Client: The target is an EfeO-type cupredoxin-like domain-containing protein from Sphingomonadales, and the binder is a nanobody.
Target sequence: MKFDSVPANLKVGDTIRWVNRDAVPHTATARDRSFDITIPGNSIREMKILKKGQHEFFCRFHPAMKGVLSAAP
Starting nanobody, numbered sequentially from its first residue: QVQLVESGGGLVQAGDSLRLSCAASGRTSSNYDMAWFRQAPGKEREFVAAITGNGGSTYYADSVRGRFTISKDNAKNTVNLRMNSLKSEDTAIYYCAAVRAIFKGKSDEADVYNYWGQGTQVTVSS

Computed backbone of the complex, before any changes:
């Protein structure tokens, strides 16, 4: 179980969509605590990128489900 | 913001091939997952095909699988739809769509996409 690929070339100020097509909920939780979003089953949540740099994130319900979000200033 | 412009539509005969292109401007195509949808008169907009931002995964509606191919052209910042063995039922306005997203699962629903082109008409006569 894993997130699909993260978009390339993100910038601070971009909006991304977290799209969950599983029936179970997931979270996108940054290890640096810069974001923590719950995405219910079969739902979409928008998030504006507020901080530059690399942000490792994971699902709190499935900790091996993780990725890295990288944003330019 | 990304702007999307479709091209390549036209009038063709059943059995012909066409190639649609969707040019992305403002941001690189690797920033977006991209898709083609189509809408025939009197019908709801339906999913045709999708390709991930990195080009690594593609998905097709059952009605076009084996006949249509979606691809990215990194040098031109375009997403293309090669349509072979066209049928009269393929007649529709074809729309290019994009989203900046992280998925769990496939995205074959129009509400996922928030950037849309104006569409290009494909007409297949018998």
């Amino acid at each position: 179980m894993k997130f699909d690929s993260v978009p390339a070339n993100l910038k601070v100020g971009d909006t991304i969509r977290w799209v969950n097509r599983d029936a179970v909920p997931h979270t996108a939780t940054a290890r640096d605590r810069s974001f923590d979003i719950t995405i219910p089953g079969n739902s979409i949540r928008e998030m504006k990128i507020l901080k530059k740099g690399q942000h490792e994130f994971f699902c709190r319900f499935h900790p091996a489900m993780k990725g890295v979000l990288s944003a330019a200033p | 913001q990304v702007q999307l412009v479709e091209s390549g539509g036209g009038l063709v005969q059943a059995g012909d091939s066409l190639r649609l292109s969707c040019a992305a401007s403002g941001r690189t195509s690797s920033n977006y997952d991209m898709a083609w949808f189509r809408q025939a008169p009197g019908k709801e907009r339906e999913f045709v095909a999708a390709i991930t931002g990195n080009g690594g995964s593609t998905y097709y509606a059952d009605s076009v699988r084996g006949r249509f191919t979606i691809s990215k052209d990194n040098a031109k910042n375009t997403v293309n739809l090669r349509m072979n063995s066209l049928k009269s039922e393929d007649t529709a306005i074809y729309y290019c769509a994009a989203v900046r997203a992280i998925f769990k699962g496939k995205s074959d629903e129009a509400d996922v996409y928030n950037y849309w082109g104006q569409g290009t008409q494909v007409t297949v006569s018998s």
Every structure and outcome we discuss is a computer model's opinion of the interface, not a laboratory measurement. The first round combines S30→A in CDR1 with Y113→N in CDR3. What happens?

Consultant: In the starting design, S30 hydrogen-bonds to target N9, in a loop, while Y113 only grazes target R17. The double mutant is far inferior by the score, so the start remains the current lead. The model finds no reliable placement for the variant, which leaves no new contacts to interpret. Alanine cannot replace serine's side-chain hydrogen bond, but that alone does not explain so large a drop, and the two mutations cannot be separated.

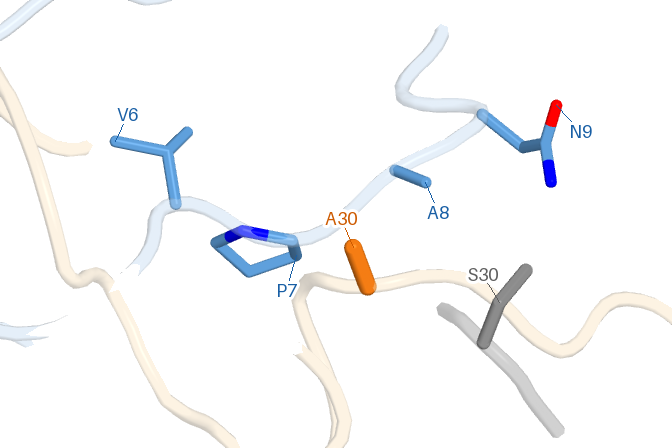
S30→A, with the variant laid onto the earlier design's pose: old side chain gray, new one orange, and target residues V6, P7, A8 and N9 blue. Throughout, dashed lines are the polar contacts of just the one model drawn; the text follows the consensus of the predictions, so the two can differ.

Client: The next round pairs N54→S in CDR2 with K104→P in CDR3. What do those positions do?

Consultant: N54 sits at the edge, just reaching target S5. K104 is far busier: its backbone pairs with target V19 and R21, and its side chain forms a salt bridge with D22 and lies against M1, K2, H26 and M65. Together the mutations are predicted to impair binding severely, and the current lead stays. S54 has no lasting contact, and P104 has only weak ones, with D4, S5, V19 and R21. A likely reason is that proline cannot make the usual pair of backbone hydrogen bonds, though N54→S may contribute too.

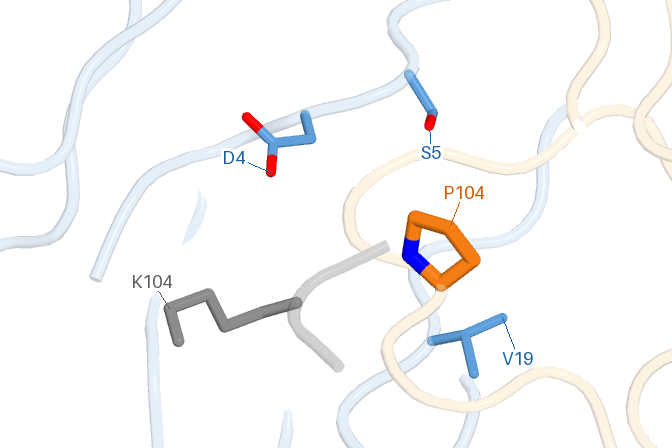
K104→P, with the old binder laid onto the new pose, beside target residues D4, S5 and V19.

Client: Now I102→M alone, in CDR3. Does one greasy side chain substitute for another?

Consultant: I102 nestles among target F3, V6, P7 and W18, and its backbone pairs with R17 and V19. With methionine, predicted binding is weaker, so isoleucine is kept. The backbone pairing survives, and M102 still meets V6, P7 and W18. It picks up I16 and L69 but loses F3. Methionine's unbranched chain may simply fit this greasy patch less well, but the contacts do not settle it.

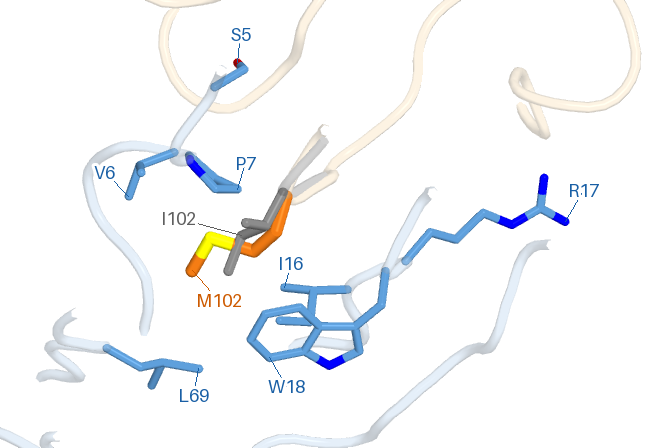
I102→M beside target residues S5, V6, P7, I16, R17, W18 and L69.

Client: S30→N by itself, then. Serine is small and polar; asparagine is polar but larger.

Consultant: The serine being replaced holds a hydrogen bond to target N9. Predicted affinity is essentially unchanged, and the current lead keeps its serine. N30 has only light contact with A8 and N9, and the hydrogen bond is gone. The inference is that this one bond matters little by itself, at least when a polar residue takes serine's place.

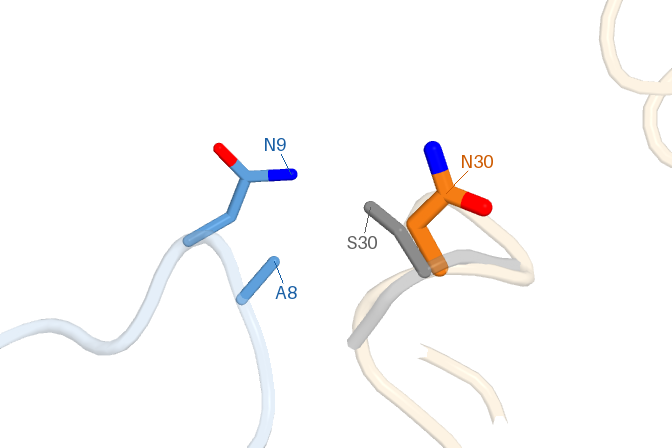
S30→N beside target residues A8 and N9.

Client: What about A101→N, in the middle of CDR3?

Consultant: A101 is a small side chain resting against target R17, between two residues, R100 and I102, that both have many contacts. Asparagine there is predicted to diminish binding drastically, so alanine stays. The model no longer gives a trustworthy pose, so there are no new contacts to read. One plausible reason is that asparagine is bulkier than alanine in a closely packed stretch.

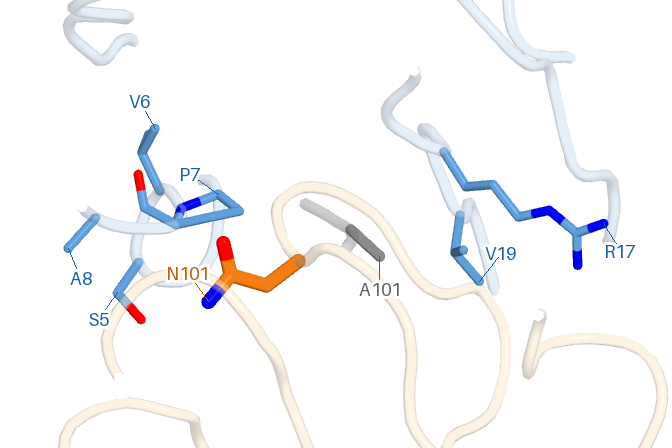
A101→N, with the variant laid onto the earlier design's pose, beside target residues S5, V6, P7, A8, R17 and V19.

Client: And A101→F at the same position? An aromatic ring could cover more of R17.

Consultant: The starting point is the same, alanine against target R17. By the score, phenylalanine is far inferior, and the current lead is unchanged. Again the model cannot place the binder with confidence. Asparagine is polar and phenylalanine greasy, but both are larger than alanine, so size is the likelier common problem.

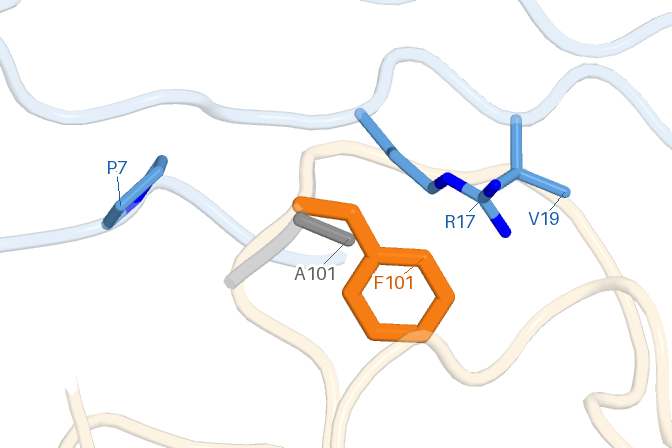
A101→F beside target residues P7, R17 and V19.

Client: Back to position 104, with K104→S. That gives up a long, positively charged side chain.

Consultant: It does: the lysine has the salt bridge with target D22 and the contacts with M1, K2, H26 and M65, besides its backbone pairing with V19 and R21. The serine variant is superior by the score and becomes the current lead. S104 keeps both backbone pairings and hydrogen-bonds to D22 and H26. Perhaps a short polar side chain satisfies these polar neighbors without needing lysine's length or its charge, which sits close to the target's own K2.

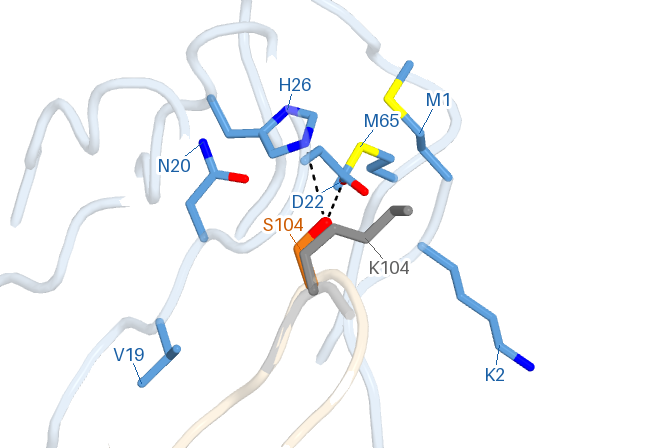
K104→S beside target residues M1, K2, V19, N20, D22, H26 and M65.

Client: With S104 in place, the next round is G53→S in CDR2. Does glycine do anything there?

Consultant: G53 has no steady contact with the target. Serine at this position is predicted to improve binding, so G53→S joins K104→S in the current lead. S53 hydrogen-bonds to target S5, T52 now rests against S5, and the backbone of N54 bonds to it as well. V112 also gains contact with I44. The simplest reading is that serine supplies a polar group glycine lacks, next to a polar loop residue.

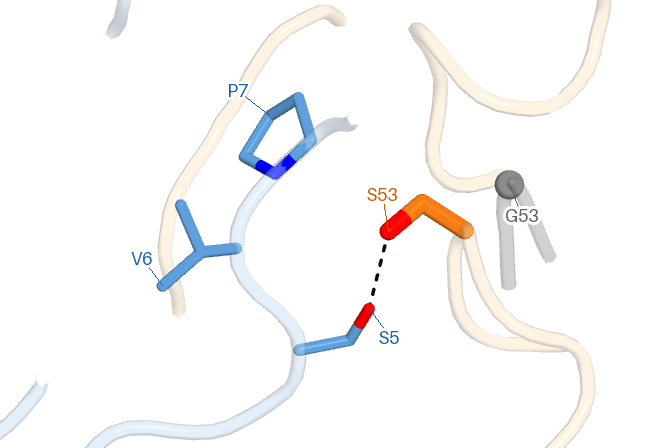
G53→S beside target residues S5, V6 and P7.

Client: Two CDR1 mutations together now: R27→N and S30→R, which in effect moves the positive charge along the loop.

Consultant: R27 forms a salt bridge with target D14 and hydrogen-bonds to the backbone of N9, although it also lies near the like-charged K11. S30 bonds to N9 through its side chain and pairs with A8 through its backbone. For the double mutant, predicted affinity falls, and neither mutation is kept. N27 has no steady contact, R30 just brushes N9, and N31 loses its bonds to the backbone of A8 and N9. R100 does gain a salt bridge with D14. Losing the charge at position 27 may be the cost, but this round cannot separate it from S30→R.

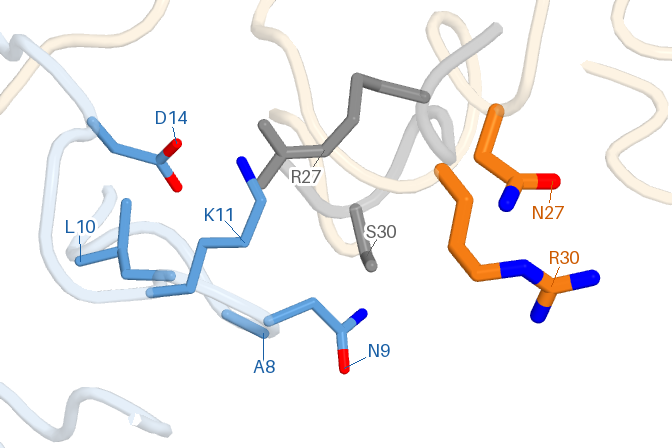
R27→N and S30→R beside target residues A8, N9, L10, K11 and D14.

Client: The next round changes two CDR3 residues at once, R100→G and I102→W. One side chain disappears and the other grows.

Consultant: R100 lies along target P7, L10, D14 and I16, bonds to the backbone of T15 and pairs with R17 through its own backbone. I102 sits among F3, V6, P7 and W18, with its backbone paired to R17 and V19. Predicted binding is much weaker with both changed, so both originals stay. No dependable pose emerges. Glycine removes all of arginine's side-chain contacts, a probable handicap, but how much tryptophan adds to the damage is unknown.

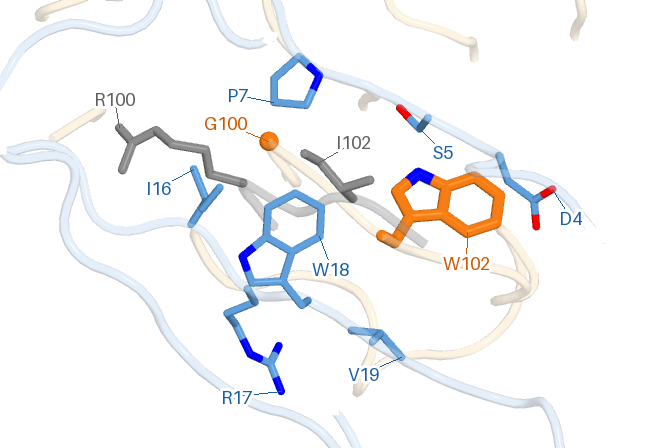
R100→G and I102→W beside target residues D4, S5, P7, I16, R17, W18 and V19.

Client: I102→Q with G105→D, both in CDR3?

Consultant: I102 has the same greasy surroundings as before, while G105 only skims target R21 and D22. The pair is predicted to impair binding heavily, and the current lead stands. The binder's placement becomes unreliable, so no contacts can be compared. Polar glutamine is a poor match for F3, V6, P7 and W18, and an acidic residue near D22 could repel it; the round does not show which matters more.

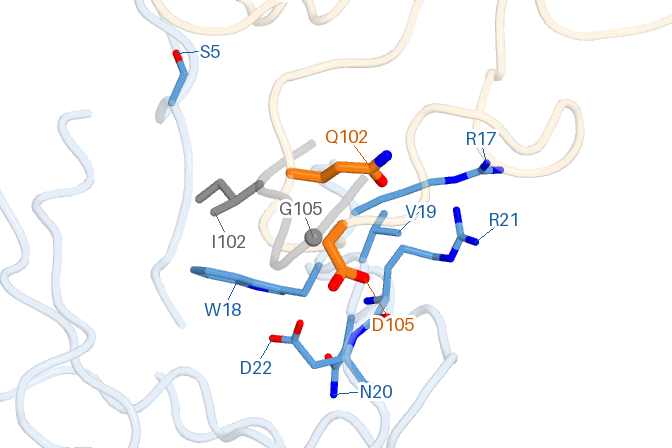
I102→Q and G105→D, with the variant laid onto the earlier design's pose, beside target residues S5, R17, W18, V19, N20, R21 and D22.

Client: Next, two threonines become serines: T28→S in CDR1 and T52→S in CDR2. Each loses only a methyl group.

Consultant: T28 hydrogen-bonds to target N9, and T52 rests against S5. The double mutant is predicted to boost binding, so both serines enter the current lead. Yet S28 and S52 themselves touch the target less than the threonines did. The changes nearby are mixed: S53 adds a backbone bond to S5 and S57 bonds to D4, while N54 loses its backbone bond to S5 and V112 its contact with I44. The contacts do not clearly explain the gain, and it cannot be credited to either mutation.

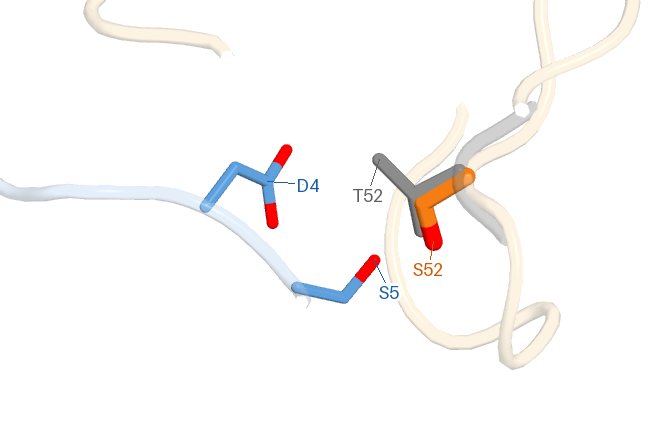
T52→S beside target residues D4 and S5.

Client: Now R100→N and F103→Y, again in CDR3.

Consultant: R100 has the broad set of contacts already described, from P7 to R17. F103 pairs with target D4 through its backbone and lies against V19. Together the mutations are far inferior by the score, and neither is adopted. N100 still touches P7, L10 and I16 but loses D14 and the bond to T15's backbone. Y103 keeps its contacts and adds D4. Elsewhere, S30 loses its bonds to A8 and N9, and S53 its backbone bond to S5. Losing arginine's charge near acidic D14 is a reasonable suspect, with the share due to F103→Y unknown.

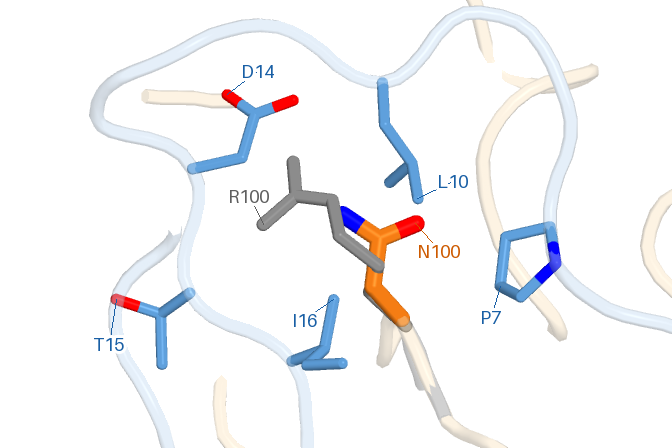
R100→N beside target residues P7, L10, D14, T15 and I16.

Client: R100→W keeps the bulk but drops the charge. How does that fare?

Consultant: The arginine it replaces both packs along the target and bonds to T15's backbone. Tryptophan is predicted to diminish binding greatly, so R100 remains. W100 still covers P7, L10, D14 and I16 and keeps the backbone pairing with R17, but the bond to T15 is gone. So are R27's bond to N9 and those of S30 to A8 and N9. Bulk alone evidently does not suffice in the model; the missing positive charge beside D14 probably counts.

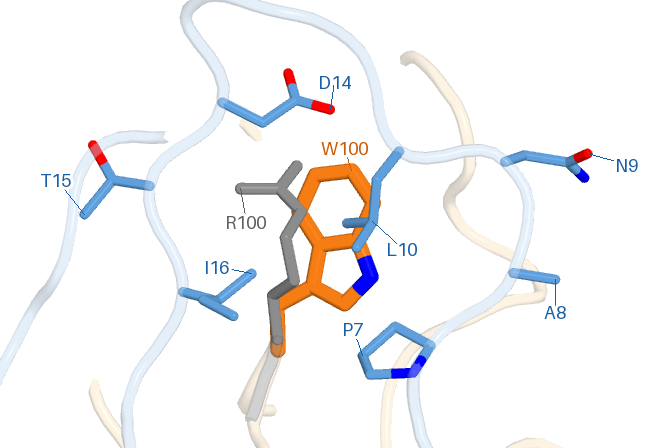
R100→W beside target residues P7, A8, N9, L10, D14, T15 and I16.

Client: R27→T on its own, in CDR1?

Consultant: This removes the salt bridge with target D14 and the bond to N9's backbone, along with the crowding near K11. Predicted binding is weaker, and arginine is retained. T27 has no steady contact, and S30 loses its backbone pairing with A8, while I102 gains contact with I16. The likely reason is that short, uncharged threonine cannot replace arginine's attraction to D14.

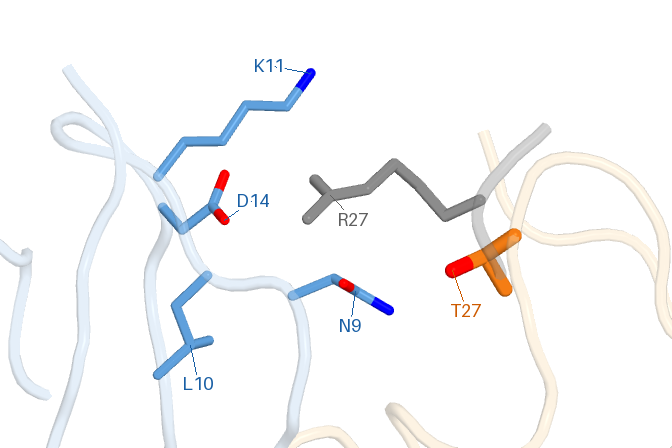
R27→T beside target residues N9, L10, K11 and D14.

Client: And R100→N with F103 left alone?

Consultant: Here only the arginine's contacts with P7, L10, D14, I16 and T15 are at stake. The variant is inferior by the score, though not drastically, and R100 stays. N100 keeps the bond to T15's backbone and the pairing with R17, but no longer packs against the target. S53 loses its backbone bond to S5. Shorter, uncharged asparagine probably cannot supply arginine's reach and charge. Since this loss is smaller than that of R100→N with F103→Y, the tyrosine seems to add harm in that pairing.

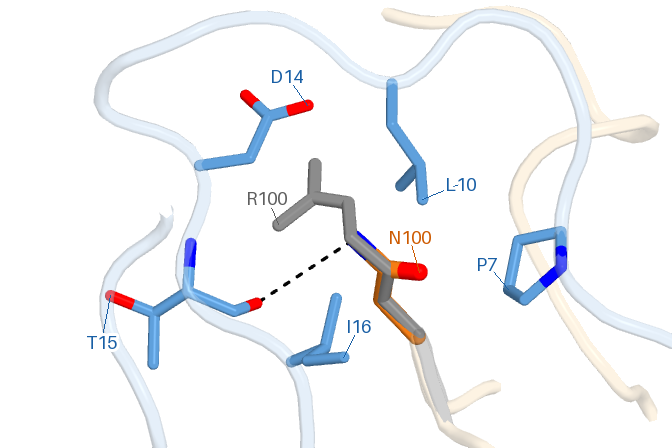
R100→N beside target residues P7, L10, D14, T15 and I16.

Client: Which design stands at the end, and how does it compare with the start?

Consultant: The best is the lead that carries K104→S, G53→S, T28→S and T52→S. It is far superior to the start by the score, and its predicted interface is confident.
Final nanobody: QVQLVESGGGLVQAGDSLRLSCAASGRSSSNYDMAWFRQAPGKEREFVAAISSNGGSTYYADSVRGRFTISKDNAKNTVNLRMNSLKSEDTAIYYCAAVRAIFSGKSDEADVYNYWGQGTQVTVSS

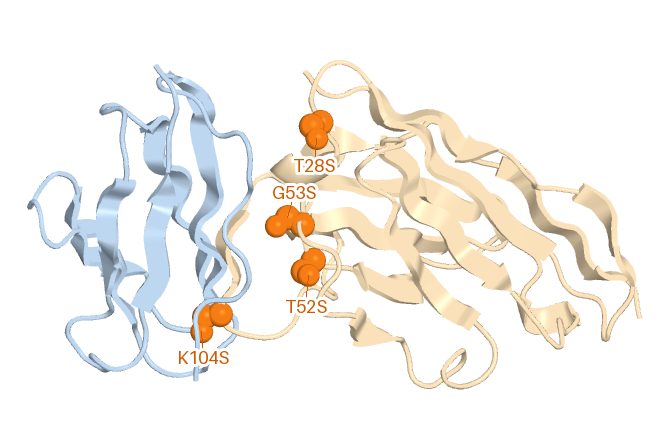
The whole final complex, target pale blue and binder pale orange, with the side chains that differ from the start as orange spheres.

Client: What, then, does this target want from a binder?

Consultant: The predictions favor a CDR3 that pairs its backbone with the target strand around R17 and V19. Within it, position 100 wants arginine, long and positively charged near D14; asparagine and tryptophan both fall short. Position 101 wants alanine, since both larger residues tried there fare very badly. Position 102 favors isoleucine against F3, V6, P7 and W18: methionine is somewhat worse, and tryptophan and glutamine appear only in failing pairs. Position 104 favors a small polar serine near D22 and H26, while proline is best avoided, with some doubt because it was tried alongside N54→S.

In CDR1, R27 should keep its positive charge for D14. Position 30 tolerates asparagine; alanine and arginine were tested only in combinations that lose. In CDR2, serine at 53 suits target S5. Serines at 28 and 52 help as a pair, for reasons the contacts leave open.